# Side-chain swaps in a minibinder against a phage major capsid protein

The site on this phage major capsid protein asks a small binder to satisfy several kinds of chemistry at once. Its strands expose methionine and tyrosine side chains among acidic residues and backbone groups that can form hydrogen bonds, while a nearby helix presents a tyrosine and lysines. A binder has to cover the nonpolar patches without stranding the polar groups between them.

All structures and outcomes here are predictions from a model, and none has been checked by experiment.

Target sequence: MPTNVNSTAWKGDNYKFVGKAFQSAYANRMNKFKMIMGEVNSKSIDYEMNGTGGYGELSPYNGADLNMGEQKRGFRTIITPGEFQKSIPIGYKQAKVDKLGETKKVGTKLGDSAAMTVYLHCLRMFGNAFNAKILGGDGQPWASTKHPVAAKMDQGRKRVPDPDSGTFSNLITDELSVDAITKAQSLSGRYLTPDGLPFLCQMDCVLVSPELEATAKKIFGENSKLRPLRNPGDDTNAANPVYEDMTYMVVGGGKDGFGPKQWAICDRTLMKELVNIVYITKPMVMNSDLDNPLIDLYTAYVDFGVGWGDSRQIIFSNPA

Starting binder: SHIEAAMQDIEERLNAFIRRHKDKVLPPDGLALKFDKLDPDEKRENRALMQEHSRIQEAWLAED

Predicted structure:
Amino acid sequence: MPTNVNSTAWKGDNYKFVGKAFQSAYANRMNKFKMIMGEVNSKSIDYEMNGTGGYGELSPYNGADLNMGEQKRGFRTIITPGEFQKSIPIGYKQAKVDKLGETKKVGTKLGDSAAMTVYLHCLRMFGNAFNAKILGGDGQPWASTKHPVAAKMDQGRKRVPDPDSGTFSNLITDELSVDAITKAQSLSGRYLTPDGLPFLCQMDCVLVSPELEATAKKIFGENSKLRPLRNPGDDTNAANPVYEDMTYMVVGGGKDGFGPKQWAICDRTLMKELVNIVYITKPMVMNSDLDNPLIDLYTAYVDFGVGWGDSRQIIFSNPA
Amino acid sequence: SHIEAAMQDIEERLNAFIRRHKDKVLPPDGLALKFDKLDPDEKRENRALMQEHSRIQEAWLAED
Repeated sequence: MPTNVNSTAWKGDNYKFVGKAFQSAYANRMNKFKMIMGEVNSKSIDYEMNGTGGYGELSPYNGADLNMGEQKRGFRTIITPGEFQKSIPIGYKQAKVDKLGETKKVGTKLGDSAAMTVYLHCLRMFGNAFNAKILGGDGQPWASTKHPVAAKMDQGRKRVPDPDSGTFSNLITDELSVDAITKAQSLSGRYLTPDGLPFLCQMDCVLVSPELEATAKKIFGENSKLRPLRNPGDDTNAANPVYEDMTYMVVGGGKDGFGPKQWAICDRTLMKELVNIVYITKPMVMNSDLDNPLIDLYTAYVDFGVGWGDSRQIIFSNPA
Repeated sequence: SHIEAAMQDIEERLNAFIRRHKDKVLPPDGLALKFDKLDPDEKRENRALMQEHSRIQEAWLAED
């Protein structure tokens, strides 16, 4: 078999196999975040997300005039993507003795590396929610007690806080518990859109540190879709909004993501709309052959950023 | 096929770009590609080539 492959022919066949192995490995690792983050393809180097807006309530029709709505404004968030790459060479000797195993291994390694790069950026976004140096479009950290409810235009180009709109908090300090979840759901029930209407959300997903996973399993049972009543004698005196249509997800690994006591609760549907992975270039692998017949160079490349467009869809807890 | 011809064209254009900027994108050992030393105009060209390559490759890999 190696004696039947010339250097040019072996490179072409390998490329498609590397590419397929790459995409499979990438997809397998990224499925987790698709549950709580949107994916957007952008042609622009900077991607702009607009926060929540609205036109207010419908006016009663008086039979004489048309009622024209004014859109109240949220904030703009700009995501500035970055380029990431990694190369792996395959030598001619390796290709001659490798029947497809080494080629697939290169593709899988590059796909895993691309997925890890995107995954770590997502974890760091959540872990940095409490970092006062990392600000969203409203000038606040993602987790803050001082989010402005509405923006106003400054000379038609920049949105600044409207001091008359008030503030809202998406940051609490309670340790993870059924009571803390219920309090967070109640807090979100009073959120307003920029135009003063109810912000309709359903906080249905709890995001936890690795250290809190056992606590989350006790609250939600072993299957995240099952009610947590495993013991017929369990206390039933509390309201049960925590047990239905709720799930949890671990947002942490190694040194990244939530710290040991940190957790959040979010509306998954709104998270996918308002919290995005933005691709300028989706993860890909390229083959480069710069007149070296002894080396087949594969490079994984991705050009992406992550960010959030609003803060009403998620409540963070940073216990002491 | 049309996809294979498009793939060949974008690969030729990318390889030509890499050769033009070899001093910036290839370390002396030739075992990696790195794009961080390109100037702003070169970075724009590279990003456009990568976007086009990724789109064509996606179709190319879906073809059996």

The binder has 64 residues, forming two helices joined by a long loop. Its first helix rests against the target's Tyr15, its loop runs along the target's strands, and its second helix reaches from Glu83 and Asp303 on those strands to the target's helix. Each variant is made from, and compared with, the best design so far, which we call the baseline.

## Serine in place of Asp64

Serine in place of the binder's Asp64 is predicted to be neutral. The aspartate forms a salt bridge with the target's Lys20, whereas serine only grazes Lys16. An ion pair at the very end of a chain competes with water and is probably worth little. The starting design remains the baseline.

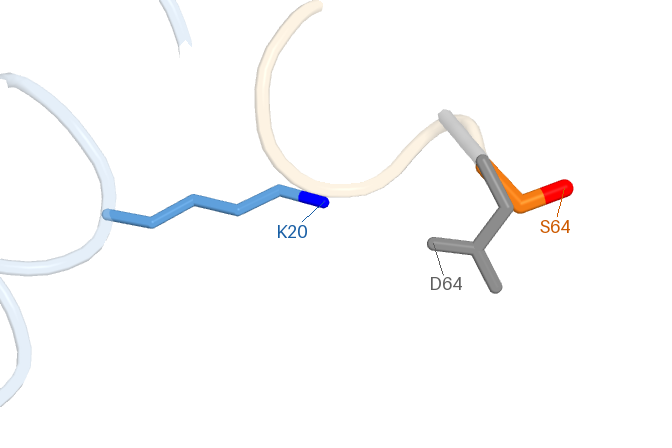
Serine in place of Asp64 near the target's Lys20, with the old side chain gray, the new one orange and the target blue. The close-ups each come from a single predicted structure, whose polar contacts are dashed; the text goes by what most predictions agree on, which may be fewer bonds.

## Tyrosine in place of Phe35

With tyrosine in place of Phe35 in the binder's loop, predicted affinity decreases. Phenylalanine lies against the target's Met286 and Tyr301; tyrosine keeps Tyr301 but exchanges Met286 for Gln85. The binder's Leu33 gains a backbone hydrogen bond to Gln85 but leaves Thr299, and its Leu26 leaves the target's Leu290. The added hydroxyl may be hard to accommodate here, disturbing nonpolar contacts along the loop. Phe35 stays.

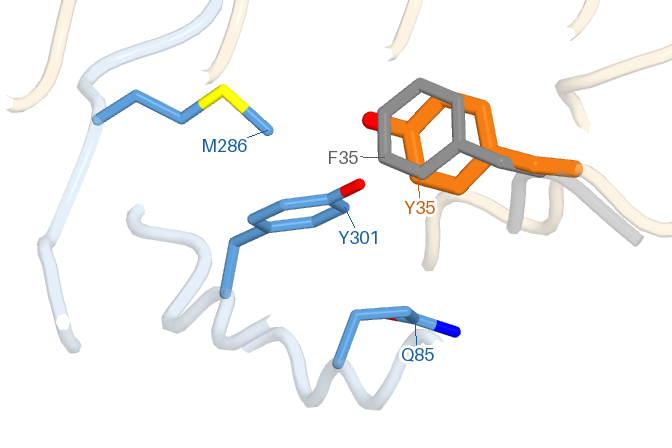
Tyrosine in place of Phe35, with the target's Gln85, Met286 and Tyr301.

## Lysine in place of Leu31, arginine in place of Lys43

Putting lysine in place of the binder's Leu31 and arginine in place of its Lys43 makes the modelled interaction stronger. Lysine's hydrocarbon stem covers the target's Pro89 and Ile295, just as leucine does. At position 43, lysine scarcely reaches the target's Glu83, but the longer arginine forms a salt bridge with it. The binder's Met50 also picks up the target's Met284.

The new ion pair is a plausible source of the gain, although neither swap is tried alone. Both go into the new baseline.

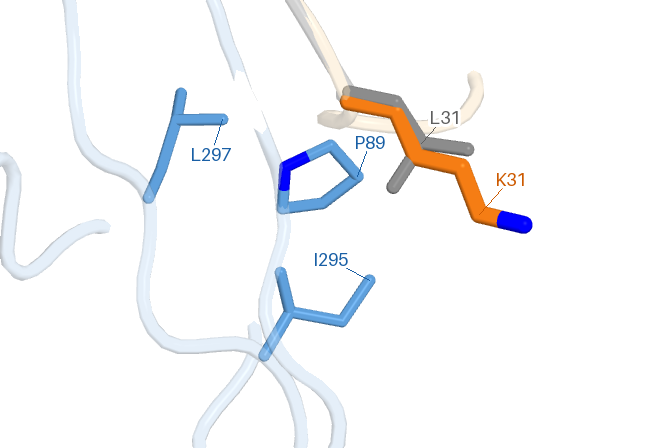
Lysine in place of Leu31, with the target's Pro89, Ile295 and Leu297.

## Glutamine in place of Trp60, tyrosine in place of Glu63

Glutamine in place of the binder's Trp60, together with tyrosine in place of Glu63, is predicted to be deleterious. In the baseline, the tryptophan spreads across the target's Trp10, Gly12, Tyr15 and Lys16, and both binder positions make backbone hydrogen bonds with Lys16. Neither replacement keeps a lasting contact, and the binder's Leu61 also loses Lys16.

New contacts elsewhere, including a hydrogen bond from the binder's Asn15 to the backbone of the target's Asn287, do not compensate. Losing the broad indole surface is the likelier cause, but the swaps cannot be separated, and both are dropped.

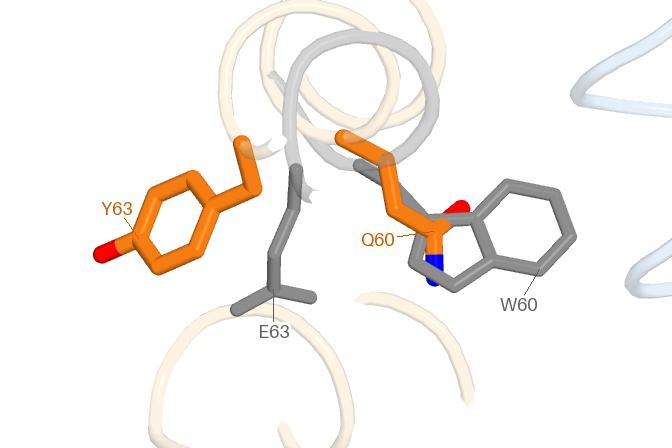
Glutamine in place of Trp60 and tyrosine in place of Glu63, with the old binder laid onto the new pose and no target residue near enough to draw.

## Methionine in place of Lys31, lysine in place of Arg47

Predicted binding is about the same with methionine in place of the binder's Lys31 and lysine in place of its Arg47. Methionine covers the target's Pro89 and Ile295, suggesting that this spot needs some hydrocarbon more than a particular side chain. Arg47 bridges both Glu83 and Asp303 on the target, while lysine holds only Glu83. The binder's Gln51 also loses a backbone hydrogen bond with the target's Thr281. These losses appear tolerable, at least in this combination, and the baseline stands.

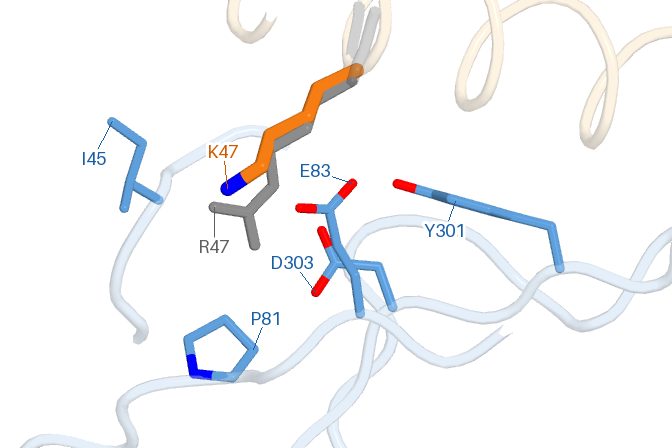
Lysine in place of Arg47, with target residues including Glu83, Tyr301 and Asp303.

## Proline in place of Glu4, valine in place of Lys34

The variant with proline in place of the binder's Glu4 and valine in place of Lys34 ranks level with the baseline. Glu4 only brushes the target's Trp10, and proline makes no stable contact; lysine and valine both just skim the target's Gln85. The binder's first residues gain contacts with the target's Gly12 and Asp13, while its Trp60 loses the backbone hydrogen bond with Lys16. Both swapped positions seem peripheral, and neither swap is kept.

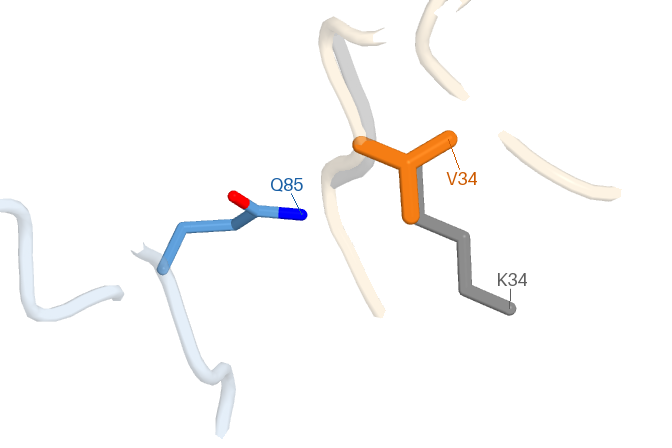
Valine in place of Lys34, beside the target's Gln85.

## Proline in place of Leu26, isoleucine in place of Arg47

When the binder carries proline in place of Leu26 and isoleucine in place of Arg47, predicted binding is weaker. Proline gives up leucine's contact with the target's Leu290. Isoleucine finds the target's Ile45 and Ile280, but cannot replace the salt bridges to Glu83 and Asp303. The whole binder shifts, pulling its Glu11 off the target's Tyr15 and its Leu14 off Met286.

Since lysine is tolerated at position 47, removing the charge may be what matters, though proline could also be distorting the loop. The baseline keeps Leu26 and Arg47.

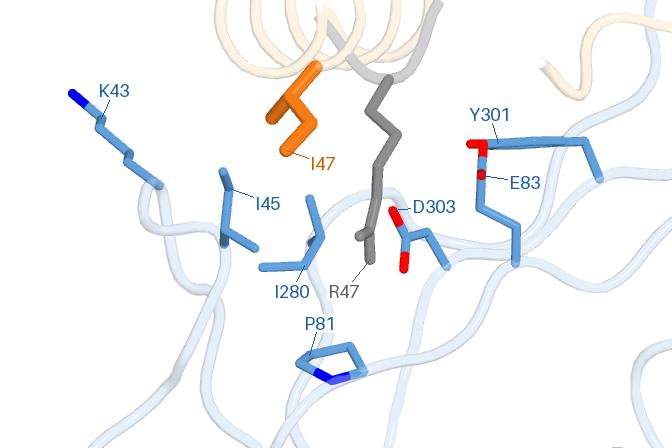
Isoleucine in place of Arg47, with target residues including Ile45, Glu83, Ile280 and Asp303.

## Leucine in place of Ala32

Leucine in place of the binder's Ala32 is inferior by the score. Alanine lightly touches the target's Ser87 and Leu297, and leucine, despite its size, only grazes Ser87. Nearby, the binder's Leu33 loses the target's Thr299, and Phe35 loses Gln85. The swap seems to unsettle the loop while burying little in return, so alanine stays.

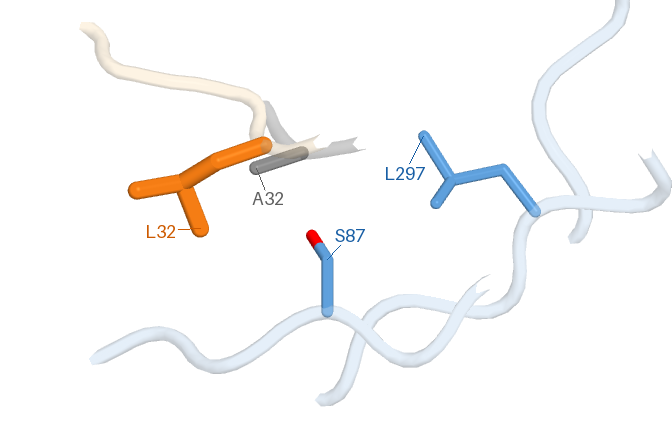
Leucine in place of Ala32, with the target's Ser87 and Leu297.

## Methionine in place of Glu11

Methionine in place of the binder's Glu11 leaves predicted affinity essentially unchanged. Both side chains rest on the target's Trp10 and Tyr15, but methionine loses the hydrogen bond to Tyr15. Contacts gained elsewhere may offset this: the binder's Glu4 reaches the target's Trp10, its Asn15 the backbone of Asn287, and its Lys22 Asp291. The swap is not carried forward.

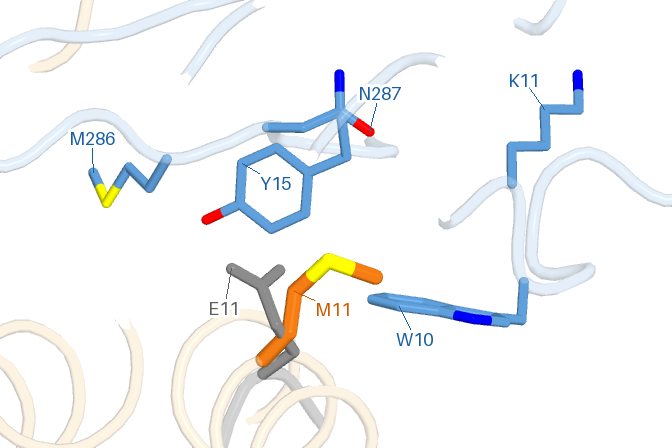
Methionine in place of Glu11, with target residues including Trp10, Lys11 and Tyr15.

## Glutamate in place of Ala32

Glutamate in place of the binder's Ala32 is neutral in the prediction. It settles against the target's Ser87, which alanine only skims, and the neighbouring loop contacts survive. Size alone therefore seems not to explain the leucine result; a flexible, polar side chain may fit where a branched, nonpolar one does not. The baseline retains alanine.

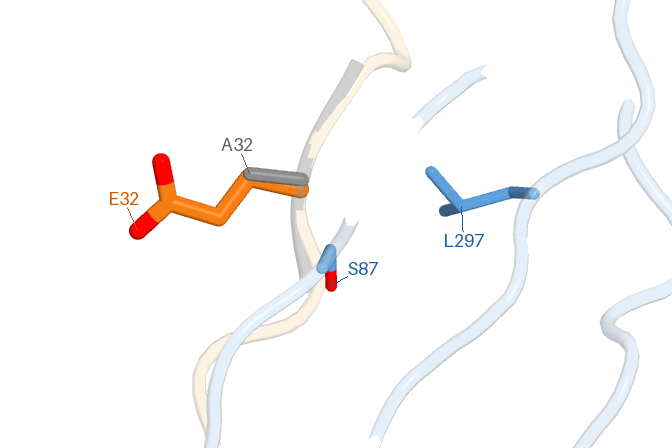
Glutamate in place of Ala32, with the target's Ser87 and Leu297.

## Serine in place of Gln8

The modelled interaction holds steady with serine in place of the binder's Gln8. Glutamine lies against the target's Trp10, while the shorter serine makes no persistent contact. The binder's Phe35 also loses the target's Gln85. Neither contact appears essential, and the baseline is unchanged.

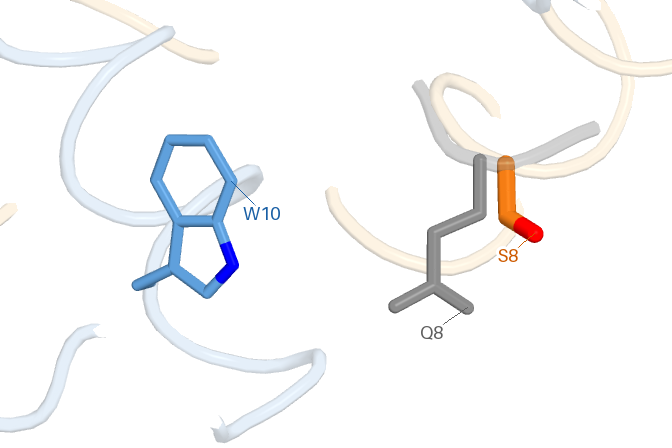
Serine in place of Gln8, near the target's Trp10.

## Aspartate in place of Glu11

With aspartate in place of the binder's Glu11, predicted affinity increases. The shorter acid keeps the target's Trp10, gives up both packing and hydrogen bonding with Tyr15, and forms a salt bridge with the target's Lys11. The binder's Asn15 gains a hydrogen bond to the backbone of Asn287, while its His53 loses the target's Met286.

That Asn15 bond also appears with methionine at position 11, without any predicted benefit, so the salt bridge is the better explanation. Glutamate has the same charge, which suggests that where the carboxylate sits is what counts. This variant becomes the baseline.

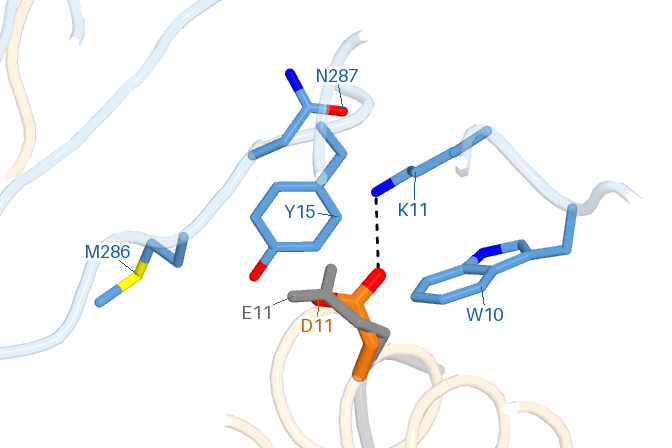
Aspartate in place of Glu11, with target residues including Trp10, Lys11 and Tyr15.

## Arginine in place of Glu12

Arginine in place of the binder's Glu12 has no appreciable effect on predicted binding. Neither side chain engages the target consistently, which probably explains why reversing the charge matters so little. The binder's Trp60 gains contact with the target's Gly12, but the swap is not adopted.

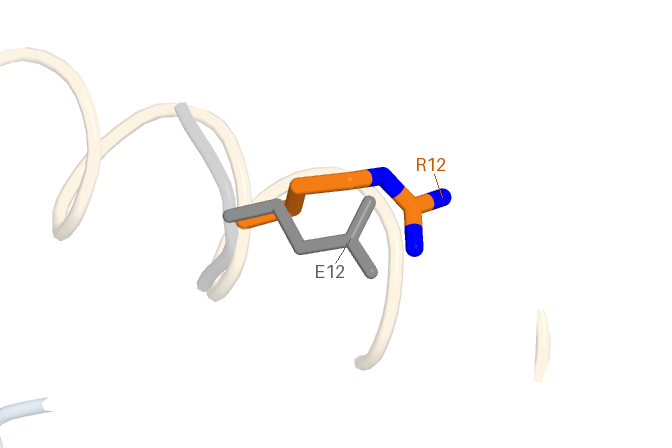
Arginine in place of Glu12, with no target residue near enough to draw.

## Serine in place of Glu4

Serine in place of the binder's Glu4 is predicted to be neutral. Glutamate just brushes the target's Thr8 and Trp10, and serine has no lasting partner. The binder's Asn15 trades packing against the target's Asp289 for a hydrogen bond to Ser288. As with proline, there seems little to lose at this position, and Glu4 stays.

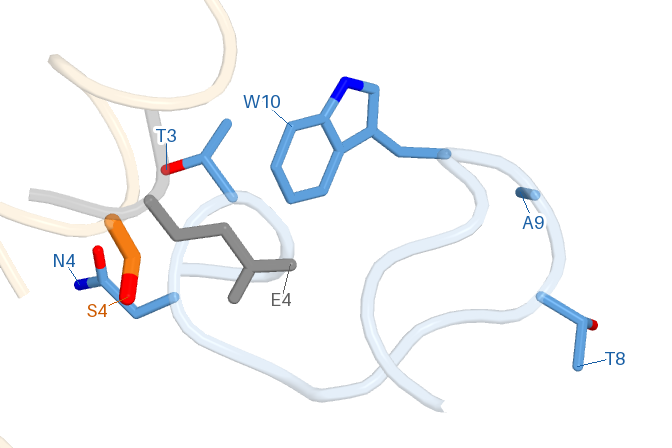
Serine in place of Glu4, with target residues including Thr8 and Trp10.

## The resulting design

The best design overall carries aspartate in place of Glu11, lysine in place of Leu31 and arginine in place of Lys43. Its predicted binding is stronger than that of the starting design, and its interface is modelled with confidence.

Final binder: SHIEAAMQDIDERLNAFIRRHKDKVLPPDGKALKFDKLDPDERRENRALMQEHSRIQEAWLAED

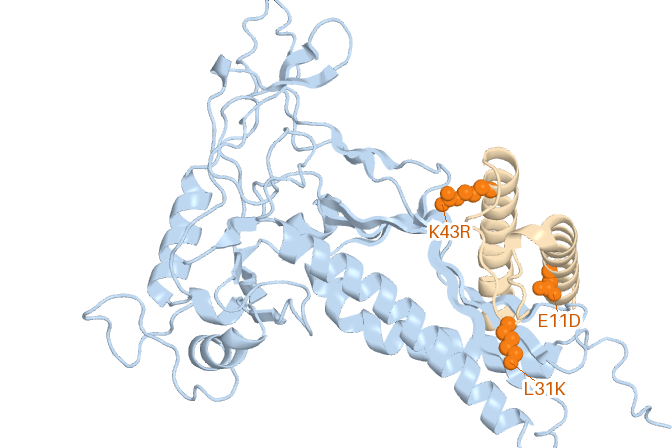
The whole final complex, with the target pale blue, the binder pale orange and the side chains that differ from the start as orange spheres.

## What this target wants from a binder

The predictions favor well-placed charges around a nonpolar centre. Binder position 11 does best with a short acid that pairs with the target's Lys11. Positions 43 and 47 suit positive side chains facing the target's Glu83 and Asp303: arginine at both, with lysine apparently tolerated at 47.

Binder Phe35 and Met50 cover the patch around the target's Tyr301 and Met286, Leu26 and Leu33 seat the loop, and Trp60 lies across Trp10, Tyr15 and Lys16. Position 31 accepts leucine, lysine or methionine against the target's Pro89. The binder's Gln51, His53, Ser54 and Gln57 supply hydrogen bonds to the target's backbone and Tyr15, though none is varied here.

The predictions disfavor tyrosine at binder position 35 and leucine at 32. They also argue against replacing Trp60 or Leu26, or removing the charge at 47, although each of those changes comes with a second swap. Positions 4, 8, 12, 34 and 64 tolerate the swaps tried, with no predicted gain.